Client: What are the two molecules, and how far can the results be trusted?

Consultant: The target is a sulfurtransferase TusA family protein from Thalassotalea, and the chain shown may be only one domain of it. The binder is a nanobody. Both structures and outcomes are computed, not measured: every effect on binding comes from a structure prediction model's scoring of the interface. Residues are counted sequentially along each chain, not by an antibody scheme.

Target sequence: MADFLVYDGRNDKCPLPLVTTKLLLKKLASGEKAVVHLKDPGSLADIPAWLQTQRVRICQKTNADASVTLTITKE
Starting nanobody sequence: QVQLQESGGGLVQAGGSLRLSCAASGSISSIYDMGWYRQAPGKQRELVAAIDDDGDTIYANSVKGRFTISRDNAANTVYLQMNSLKPEDTAVYYCNVVILGAGGTLYNYWGQGTQVTVSS

Structure prediction before any mutation:
């Protein structure tokens, strides 16, 4: 089984990446991970801010093309 | 190839109702999320309602109690029942789906949009 879901939102603009990420997190059980790829500046501000209000751990990597990869672990 | 076909838009008087439909077709493995967004002239596209494959929903505050999203998984179709329509609901309404693509990655797809006009 794959250990995590991946959403490629690099071509998506606000508010779609936030909505998609919210729904994706609802599918995770405790300990499960999701990976989200983002590039839209609004989403890069909004999604990490929203995630800080959730019971998750976040690992963030900025890629060479200026996109950001978030690895989100549900606690 | 994924195609989205919206229907049900039109002109309606304030207080009236419309039902939007959007059917997804083509090479579809699994549809995770379905939703409706809207964009009025000069404004950013905003969420109206979304529903996941478990039936969990999100609504914009401006439509709660008036709009209902639902889906028919056998038909790959999402619906938006819009009651008690207001002139402020006038916009182009876009269907959106999240589909599991090749390689196990989720992508968003958009319909072409359908105009909803609510006259006072």
């Amino acid at each position: 089984m794959a250990d995590f879901l991946v959403y490629d939102g690099r071509n998506d603009k606000c508010p779609l990446p936030l909505v998609t990420t919210k729904l994706l997190l609802k599918k995770l059980a405790s300990g499960e991970k999701a990976v989200v790829h983002l590039k839209d500046p609004g989403s890069l501000a909004d999604i990490p801010a929203w995630l800080q209000t959730q019971r998750v751990r976040i690992c963030q990597k900025t890629n060479a093309d200026a996109s950001v990869t978030l690895t989100i672990t549900k606690e | 190839q994924v195609q989205l076909q919206e229907s049900g838009g039109g002109l309606v008087q304030a207080g009236g109702s419309l039902r939007l439909s959007c059917a997804a077709s083509g090479s579809i493995s699994s549809i995770y999320d379905m939703g409706w967004y809207r964009q009025a002239p000069g404004k950013q596209r905003e969420l109206v309602a979304a529903i996941d494959d478990d039936g969990d929903t999100i609504y914009a505050n401006s439509v709660k109690g008036r709009f209902t999203i639902s889906r028919d998984n056998a038909a790959n179709t999402v619906y938006l029942q819009m009651n008690s329509l207001k002139p402020e609901d006038t916009a182009v309404y876009y269907c959106n789906v999240v589909i599991l693509g090749a390689g196990g990655t989720l992508y968003n797809y958009w319909g072409q949009g359908t105009q909803v006009t609510v006259s006072s």

Client: Where does the starting nanobody sit?

Consultant: Its modelled site has three parts. One is a helical surface with greasy residues (target Pro15, Leu16, Val19, Thr20, Leu23, Leu24) beside two lysines, Lys26 and Lys27. The second is a strand, target Val6 to Asp8, and the third is the loops around target Phe4, Leu5 and Asp12. On the binder, Asp52 and Asp53 in CDR2 pair with target Lys27, while Tyr32 and Asp33 in CDR1 touch target Leu5, Leu23 and Lys27. In CDR3, the backbone of Leu106 hydrogen-bonds with target Val6 and Asp8. Framework residues Tyr37, Leu47 and Trp110 cover the helix.

Client: Binder Gly104, in CDR3, only grazes target Val6. What does arginine in place of Gly104 do?

Consultant: It is predicted to stabilize the complex, and this variant becomes the current lead. The Arg104 side chain hydrogen-bonds to the backbone of target Phe4 and lies against Leu5, while its own backbone bonds with Val6. Glycine has no side chain to offer, which probably accounts for the gain.

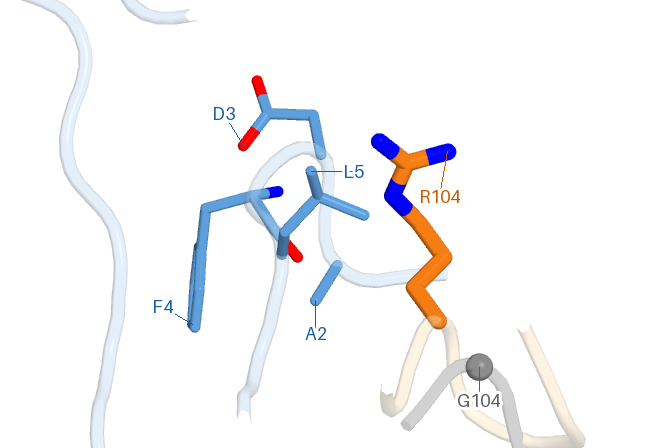
Arginine in place of binder Gly104, near target Asp3, Phe4 and Leu5, with the old residue in gray, the new one in orange and the target in blue. Only one of the repeated predictions is pictured each time, with dashes for its possible hydrogen bonds; the text goes by what most predictions agree on, which may be fewer bonds.

Client: Val98 in CDR3 lightly touches target Thr20. And isoleucine in place of Val98?

Consultant: Predicted binding is weaker, so valine stays. Ile98 does make firmer contact with target Thr20, and Asp56 picks up a salt bridge with target Lys26, but Tyr107 lets go of target Asp8. These contacts don't clearly explain the loss.

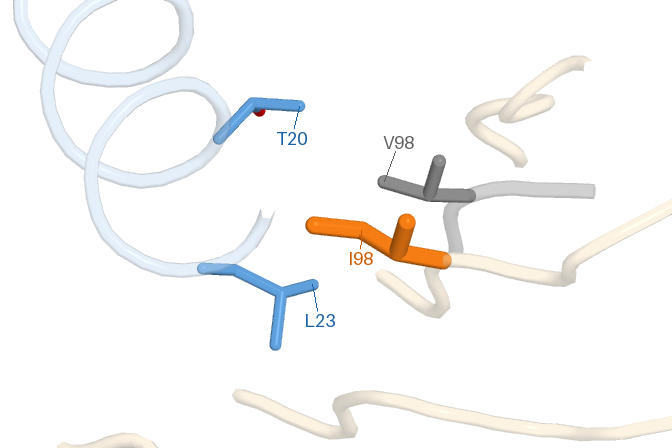
Isoleucine in place of binder Val98, with target Thr20 and Leu23 drawn.

Client: Consider two replacements together: isoleucine in place of Asp33 in CDR1, and isoleucine in place of Asn96 in CDR3.

Consultant: The pair is predicted to be severely damaging, and neither is kept. Ile33 spreads over target Val19, Thr20 and Leu23, where Asp33 touched only Leu23, and Ile96 stays on target Leu16. Elsewhere, Leu47 leaves target Val19 and Leu106 loses its backbone bond with target Asp8. More greasy contact evidently did not compensate, but the pair cannot show which replacement is at fault.

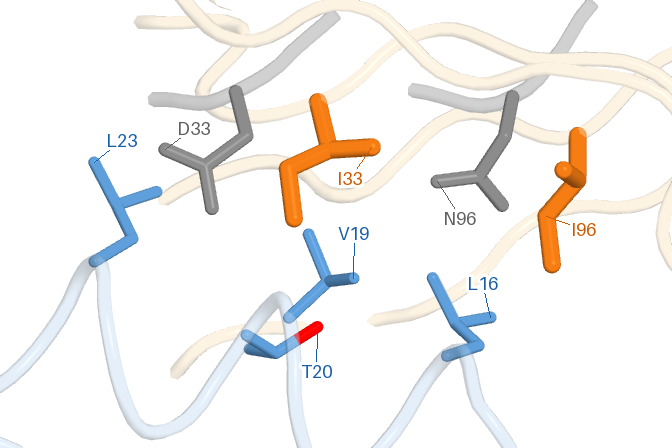
Isoleucine in place of binder Asp33 and Asn96, with target Leu16, Val19, Thr20 and Leu23 drawn.

Client: Leu106 holds the target's strand through its backbone. What about phenylalanine in place of Leu106?

Consultant: Predicted affinity is much lower, and the current lead keeps leucine. The larger ring reaches target Leu5, Tyr7 and Leu24, yet the backbone bond with target Asp8 disappears, leaving only the one with Val6. The likely reason is size: the ring gains surface contact at the expense of the strand pairing.

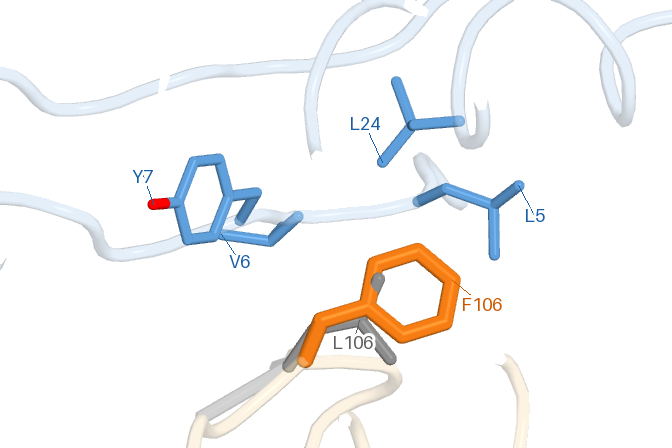
Phenylalanine in place of binder Leu106, with target Leu5, Val6, Tyr7 and Leu24 drawn.

Client: Back in CDR1, try lysine in place of Asp33, this time alone.

Consultant: The predicted effect is negative, and Asp33 remains. Lys33 still touches target Leu23, but Tyr32 shifts from target Leu5 to Leu23, and both Leu47 and Ile58 lose their helix contacts. Swapping a negative charge for a positive one near a lysine-rich surface is a plausible cause.

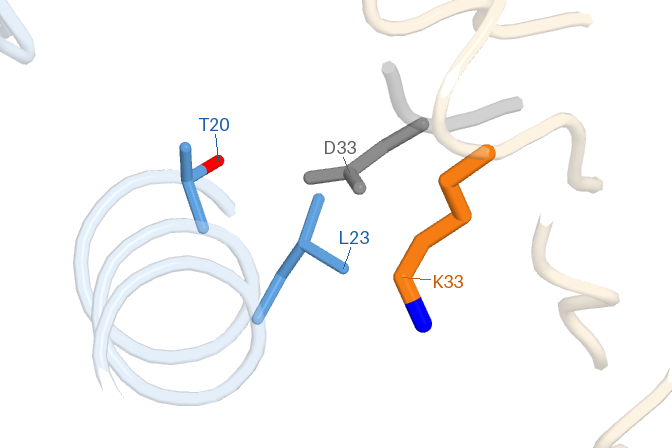
Lysine in place of binder Asp33, with target Thr20 and Leu23 drawn.

Client: Then would a negative charge next door help? I mean glutamate in place of Tyr32, which now touches target Leu5 and Lys27.

Consultant: This variant is predicted to destabilize the complex, so tyrosine is retained. Glu32 does form a salt bridge with target Lys27, but contact with target Leu5 is gone, and so is the Leu106 backbone bond with target Asp8. Glutamate lacks tyrosine's aromatic ring, and the added charge seems not to repay that.

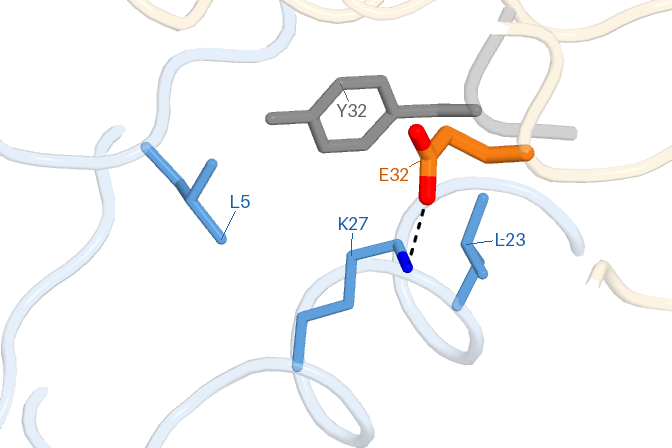
Glutamate in place of binder Tyr32, with target Leu5, Leu23 and Lys27 drawn.

Client: Next, a pair: glutamate in place of Asp54 in CDR2, and phenylalanine in place of Leu100 in CDR3.

Consultant: Together they are predicted to be strongly damaging, and both are dropped. Glu54 keeps the salt bridge that Asp54 made with target Lys27. Phe100 settles on target Leu5, which Leu100 hardly reached, while Arg104 loses all its contacts with target Phe4, Leu5 and Val6. The bulky ring may be crowding Arg104 out, though the pair does not isolate its effect.

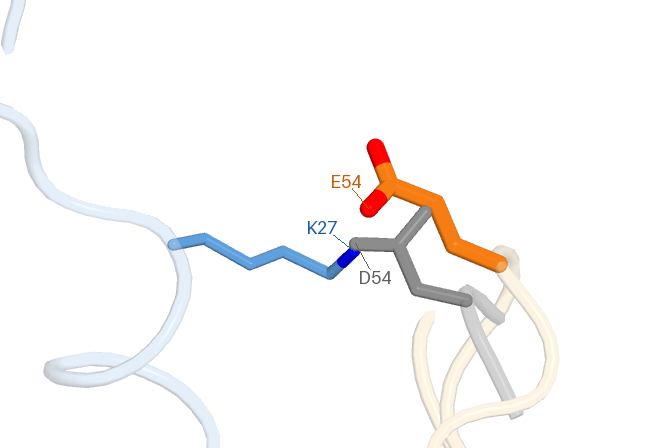
Glutamate in place of binder Asp54, with target Lys27 drawn.

Client: Return to the strand contact, with proline in place of Leu106.

Consultant: Predicted binding is far weaker, and Leu106 stays. The nanobody is modelled in a different pose, where Pro106 makes only slight contact with target Leu16 and Thr20 and both backbone bonds to the strand are absent. Proline has no backbone N–H, so it is poorly suited to a position that works through its backbone.

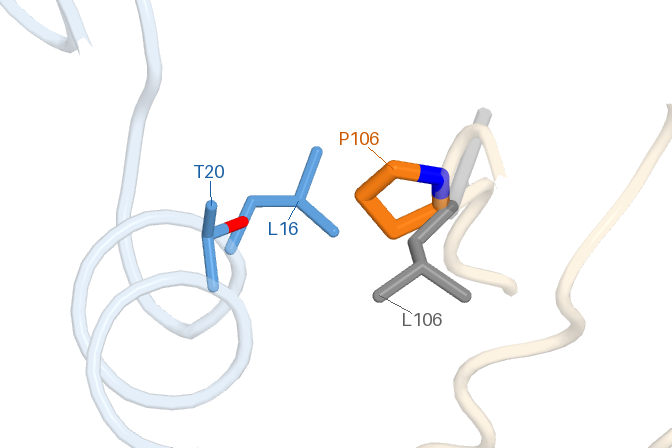
Proline in place of binder Leu106, with the old binder laid onto the new pose and target Leu16 and Thr20 drawn.

Client: How about arginine in place of Tyr32, combined with asparagine in place of Ala50 in CDR2?

Consultant: Predicted affinity is lower, and the current lead is unchanged. Arg32 only skims target Leu5 and Lys27, where Tyr32 made solid contact. Asn50 gains target Leu23, but Ile58 gives it up, and Arg104 loses its bond to the backbone of target Phe4. A positive charge facing target Lys27 is an unpromising match, though Asn50 may share the blame.

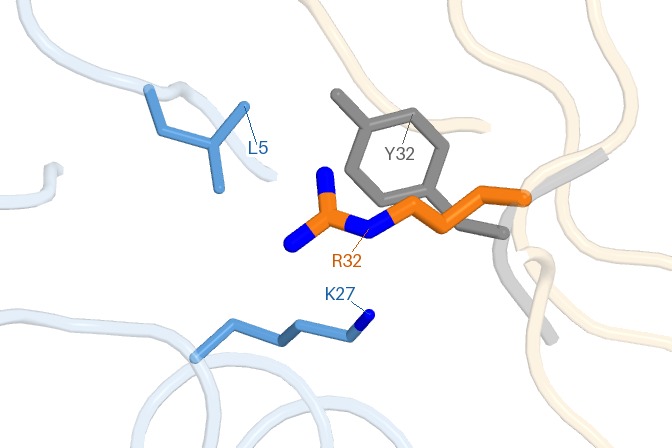
Arginine in place of binder Tyr32, with target Leu5 and Lys27 drawn.

Client: Thr105 touches target Val6 and Asp8. Is phenylalanine in place of Thr105 any use?

Consultant: It is predicted to be damaging, so threonine is kept. Phe105 holds on to target Val6 but not Asp8. Nearby, Leu106 loses its backbone bond with Asp8, and Arg104 its bond to the Phe4 backbone. A ring this large probably disturbs the neighbouring contacts.

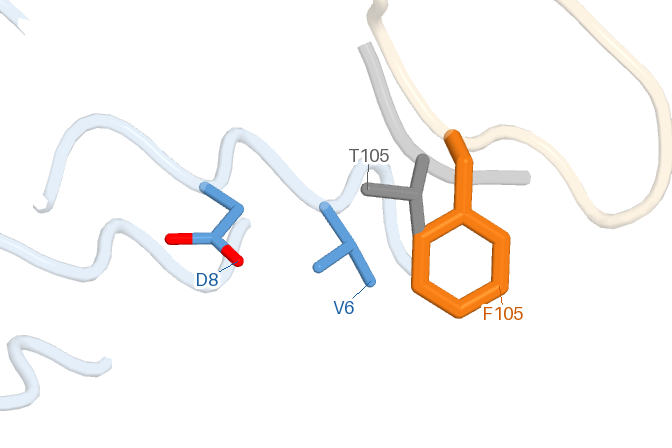
Phenylalanine in place of binder Thr105, with target Val6 and Asp8 drawn.

Client: Two arginines at once: arginine in place of Ser30 in CDR1, which has no steady target contact, and arginine in place of Ile58 in CDR2, which rests on target Leu23.

Consultant: The predicted effect is positive, and both arginines are carried into the current lead. Their own contacts do not show why: Arg30 has no steady one, and Arg58 merely brushes target Val19. Binder Asp52, Asp54 and Asp56 all now pair with target Lys26, while some contacts with target Leu5 and Leu16 are lost. Similar lysine pairings also appear in weaker variants, so the gain remains unexplained, as does each arginine's share in it.

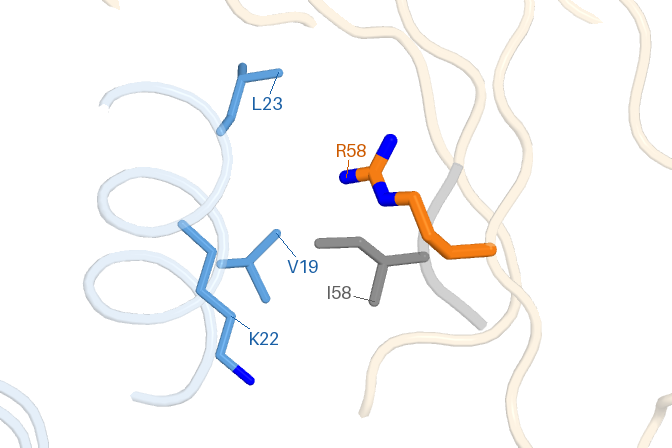
Arginine in place of binder Ile58, with target Val19, Lys22 and Leu23 drawn.

Client: Asp56 now has a salt bridge with target Lys26. What follows from serine in place of Asp56?

Consultant: Predicted binding is weaker, and Asp56 is restored. Ser56 still hydrogen-bonds to target Lys26, but it carries no charge, and Asp54 also loses its salt bridge with target Lys27. Losing a negative charge beside the lysines is the likely cost.

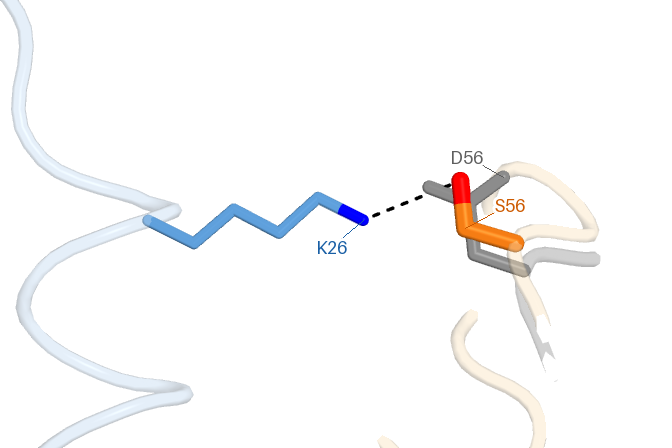
Serine in place of binder Asp56, with target Lys26 drawn.

Client: Now a pair of modest changes: glutamate in place of Asp33, and valine in place of Thr105.

Consultant: The two are predicted to destabilize the complex severely, and neither is retained. The pose itself changes. Glu33 forms a salt bridge with target Lys22 instead of touching Leu23, and Val105 has no steady contact where Thr105 had met target Val6. Glutamate is longer than aspartate and valine lacks threonine's hydroxyl, but the pair leaves open which matters.

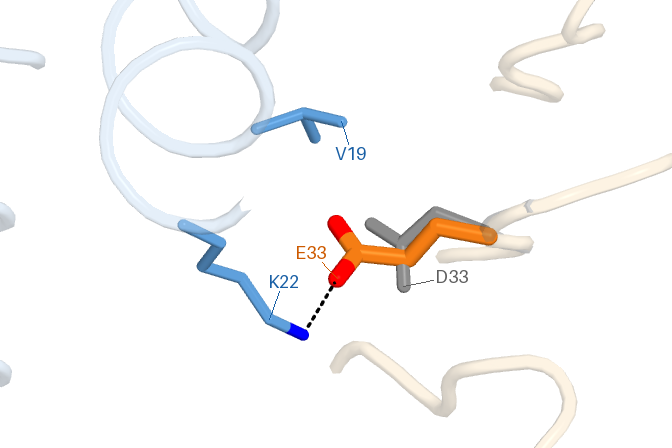
Glutamate in place of binder Asp33, with the old binder laid onto the new pose and target Val19 and Lys22 drawn.

Client: What about proline in place of Asp52, another CDR2 residue paired with target Lys26?

Consultant: Predicted affinity is much lower, and Asp52 stays. Pro52 just grazes target Leu23, its salt bridge to Lys26 is gone, and Asp54 no longer pairs with target Lys27. Proline cannot supply the missing negative charge, which is probably a large part of the penalty.

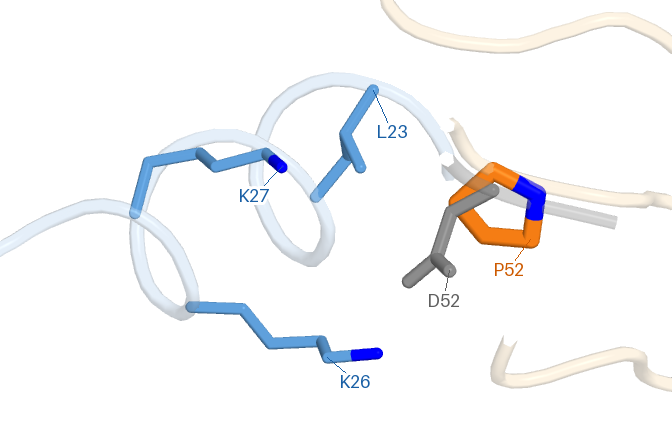
Proline in place of binder Asp52, with target Leu23, Lys26 and Lys27 drawn.

Client: Tryptophan in place of Asn96, together with histidine in place of Thr105?

Consultant: That combination is predicted to be highly damaging, and the current lead stands. Trp96 covers target Leu16 and Val19, far more than Asn96 does, and His105 still touches target Val6. Meanwhile Tyr37 leaves target Pro15, Asn108 loses its hydrogen bond with target Asp12, and Asp54 loses target Lys26. Tryptophan's bulk may displace these neighbours, but histidine cannot be cleared.

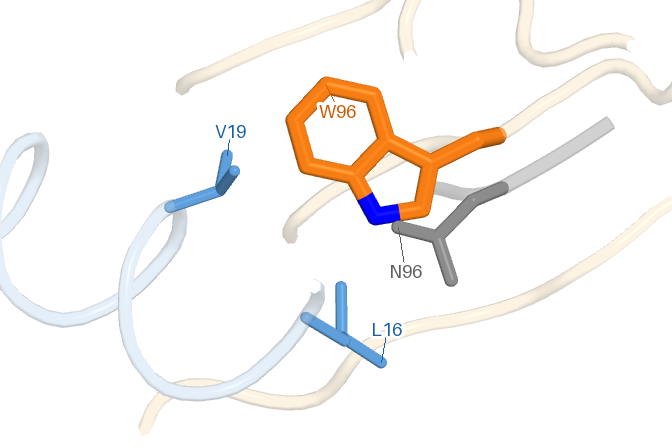
Tryptophan in place of binder Asn96, with target Leu16 and Val19 drawn.

Client: With Arg30, Arg58 and Arg104 in place, what becomes of isoleucine in place of Val98?

Consultant: Here it is predicted to be advantageous, and Ile98 joins the current lead. Val98 touched target Leu23; Ile98 touches both Leu23 and Thr20, and Arg104 regains its bond to the Phe4 backbone. The slightly larger side chain may fill the space better. The same replacement was unfavorable before Arg30 and Arg58 were present, so its value depends on the surroundings.

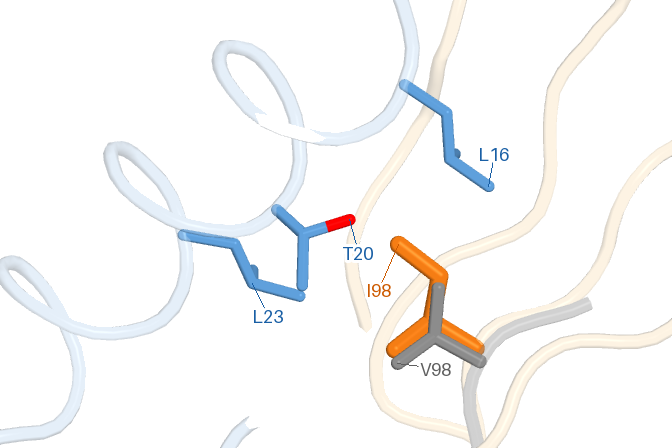
Isoleucine in place of binder Val98, with target Leu16, Thr20 and Leu23 drawn.

Client: Try asparagine in place of Arg104 with serine in place of Asn108, both in CDR3.

Consultant: Predicted binding is stronger, and both enter the current lead. Asn104 preserves the side-chain bond to the Phe4 backbone, the contact with target Leu5 and the backbone bond with Val6, giving up only target Asp3. Ser108 keeps the hydrogen bond to target Asp12 but leaves Leu16, which Tyr37 now covers. Smaller polar side chains seem sufficient at these positions, though the two effects cannot be separated.

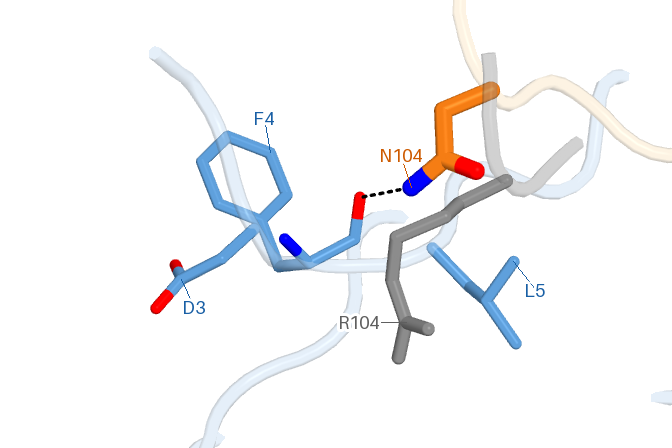
Asparagine in place of binder Arg104, with target Asp3, Phe4 and Leu5 drawn.

Client: And leucine in place of Asn104, which is similar in size?

Consultant: It is predicted to be severely damaging, so asparagine stays. The pose changes, and Leu104 ends up against target Lys27, without its former contacts at Phe4, Leu5 and Val6. A leucine side chain cannot hydrogen-bond to the Phe4 backbone, which likely matters here.

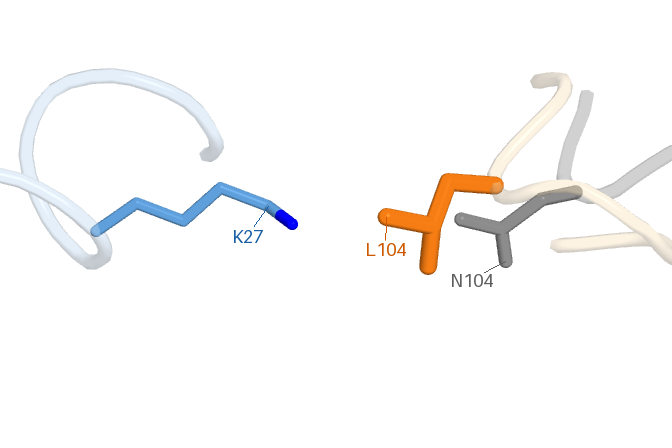
Leucine in place of binder Asn104, with the old binder laid onto the new pose and target Lys27 drawn.

Client: What of arginine in place of Asn96 and arginine in place of Leu100?

Consultant: Predicted binding is drastically weaker, and neither is adopted. The model cannot settle on a reliable placement, so no contacts can be read for either arginine. Before, Asn96 rested on target Leu16 and Leu100 hardly touched Leu5. Two large, charged side chains may suit these greasy surroundings poorly, but that is a tentative reading.

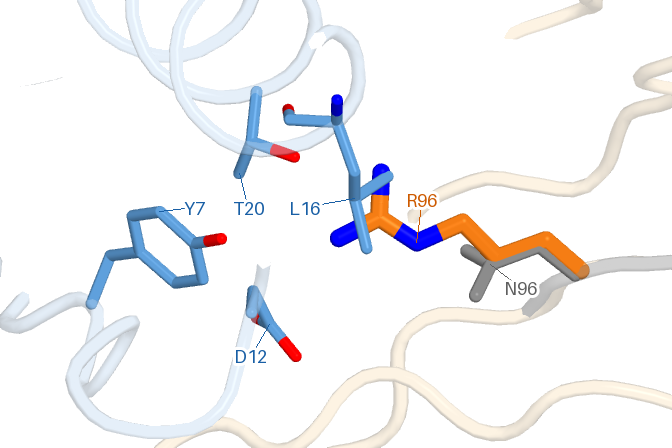
Arginine in place of binder Asn96, with the variant laid onto the earlier design's pose and target Tyr7, Asp12, Leu16 and Thr20 drawn.

Client: Which design comes out best, then?

Consultant: The one with Arg30, Arg58, Ile98, Asn104 and Ser108. Its predicted affinity is far higher than the starting nanobody's, and its modelled interface is confident.

Best nanobody sequence: QVQLQESGGGLVQAGGSLRLSCAASGSISRIYDMGWYRQAPGKQRELVAAIDDDGDTRYANSVKGRFTISRDNAANTVYLQMNSLKPEDTAVYYCNVIILGAGNTLYSYWGQGTQVTVSS

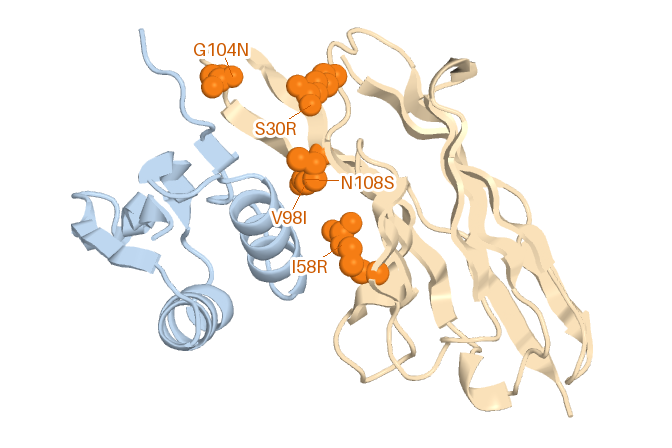
The whole final complex, with the target in pale blue, the binder in pale orange and the side chains that differ from the start as orange spheres.

Client: What does this target want from a binder?

Consultant: The predictions favor three things. The first is negative charge in CDR2, facing target Lys26 and Lys27. Replacing Asp52 or Asp56 alone weakens predicted binding; Asp53 also pairs with a lysine but is untested.

The second is a CDR3 that holds the target's strand and the loop before it. Position 106 favors leucine, with its backbone bonds to target Val6 and Asp8; phenylalanine and proline both fare far worse. Position 104 favors a polar side chain that reaches the Phe4 backbone. Arginine improves on glycine, and asparagine does well alongside Ser108, whereas leucine fails. Threonine is the safest choice at 105: phenylalanine hurts alone, while valine and histidine appear only in losing pairs.

The third is a good fit on the helix. Tyr37, Leu47 and Trp110 cover it, though none was varied. Ile98 helps only in the later background. Asn96 is best left alone, although every replacement there came with another.

In CDR1, keep Tyr32 for target Leu5 and Lys27, since a salt bridge from glutamate does not make up for its loss. Keep Asp33 too: lysine is worse alone, and isoleucine and glutamate did badly in pairs. Arg30 and Arg58 are favored together, for reasons the contacts leave unclear.

Above all, avoid giving up the CDR2 charges or the strand's backbone bonds in exchange for bulk. Several variants gain greasy contact and are still predicted to bind less well.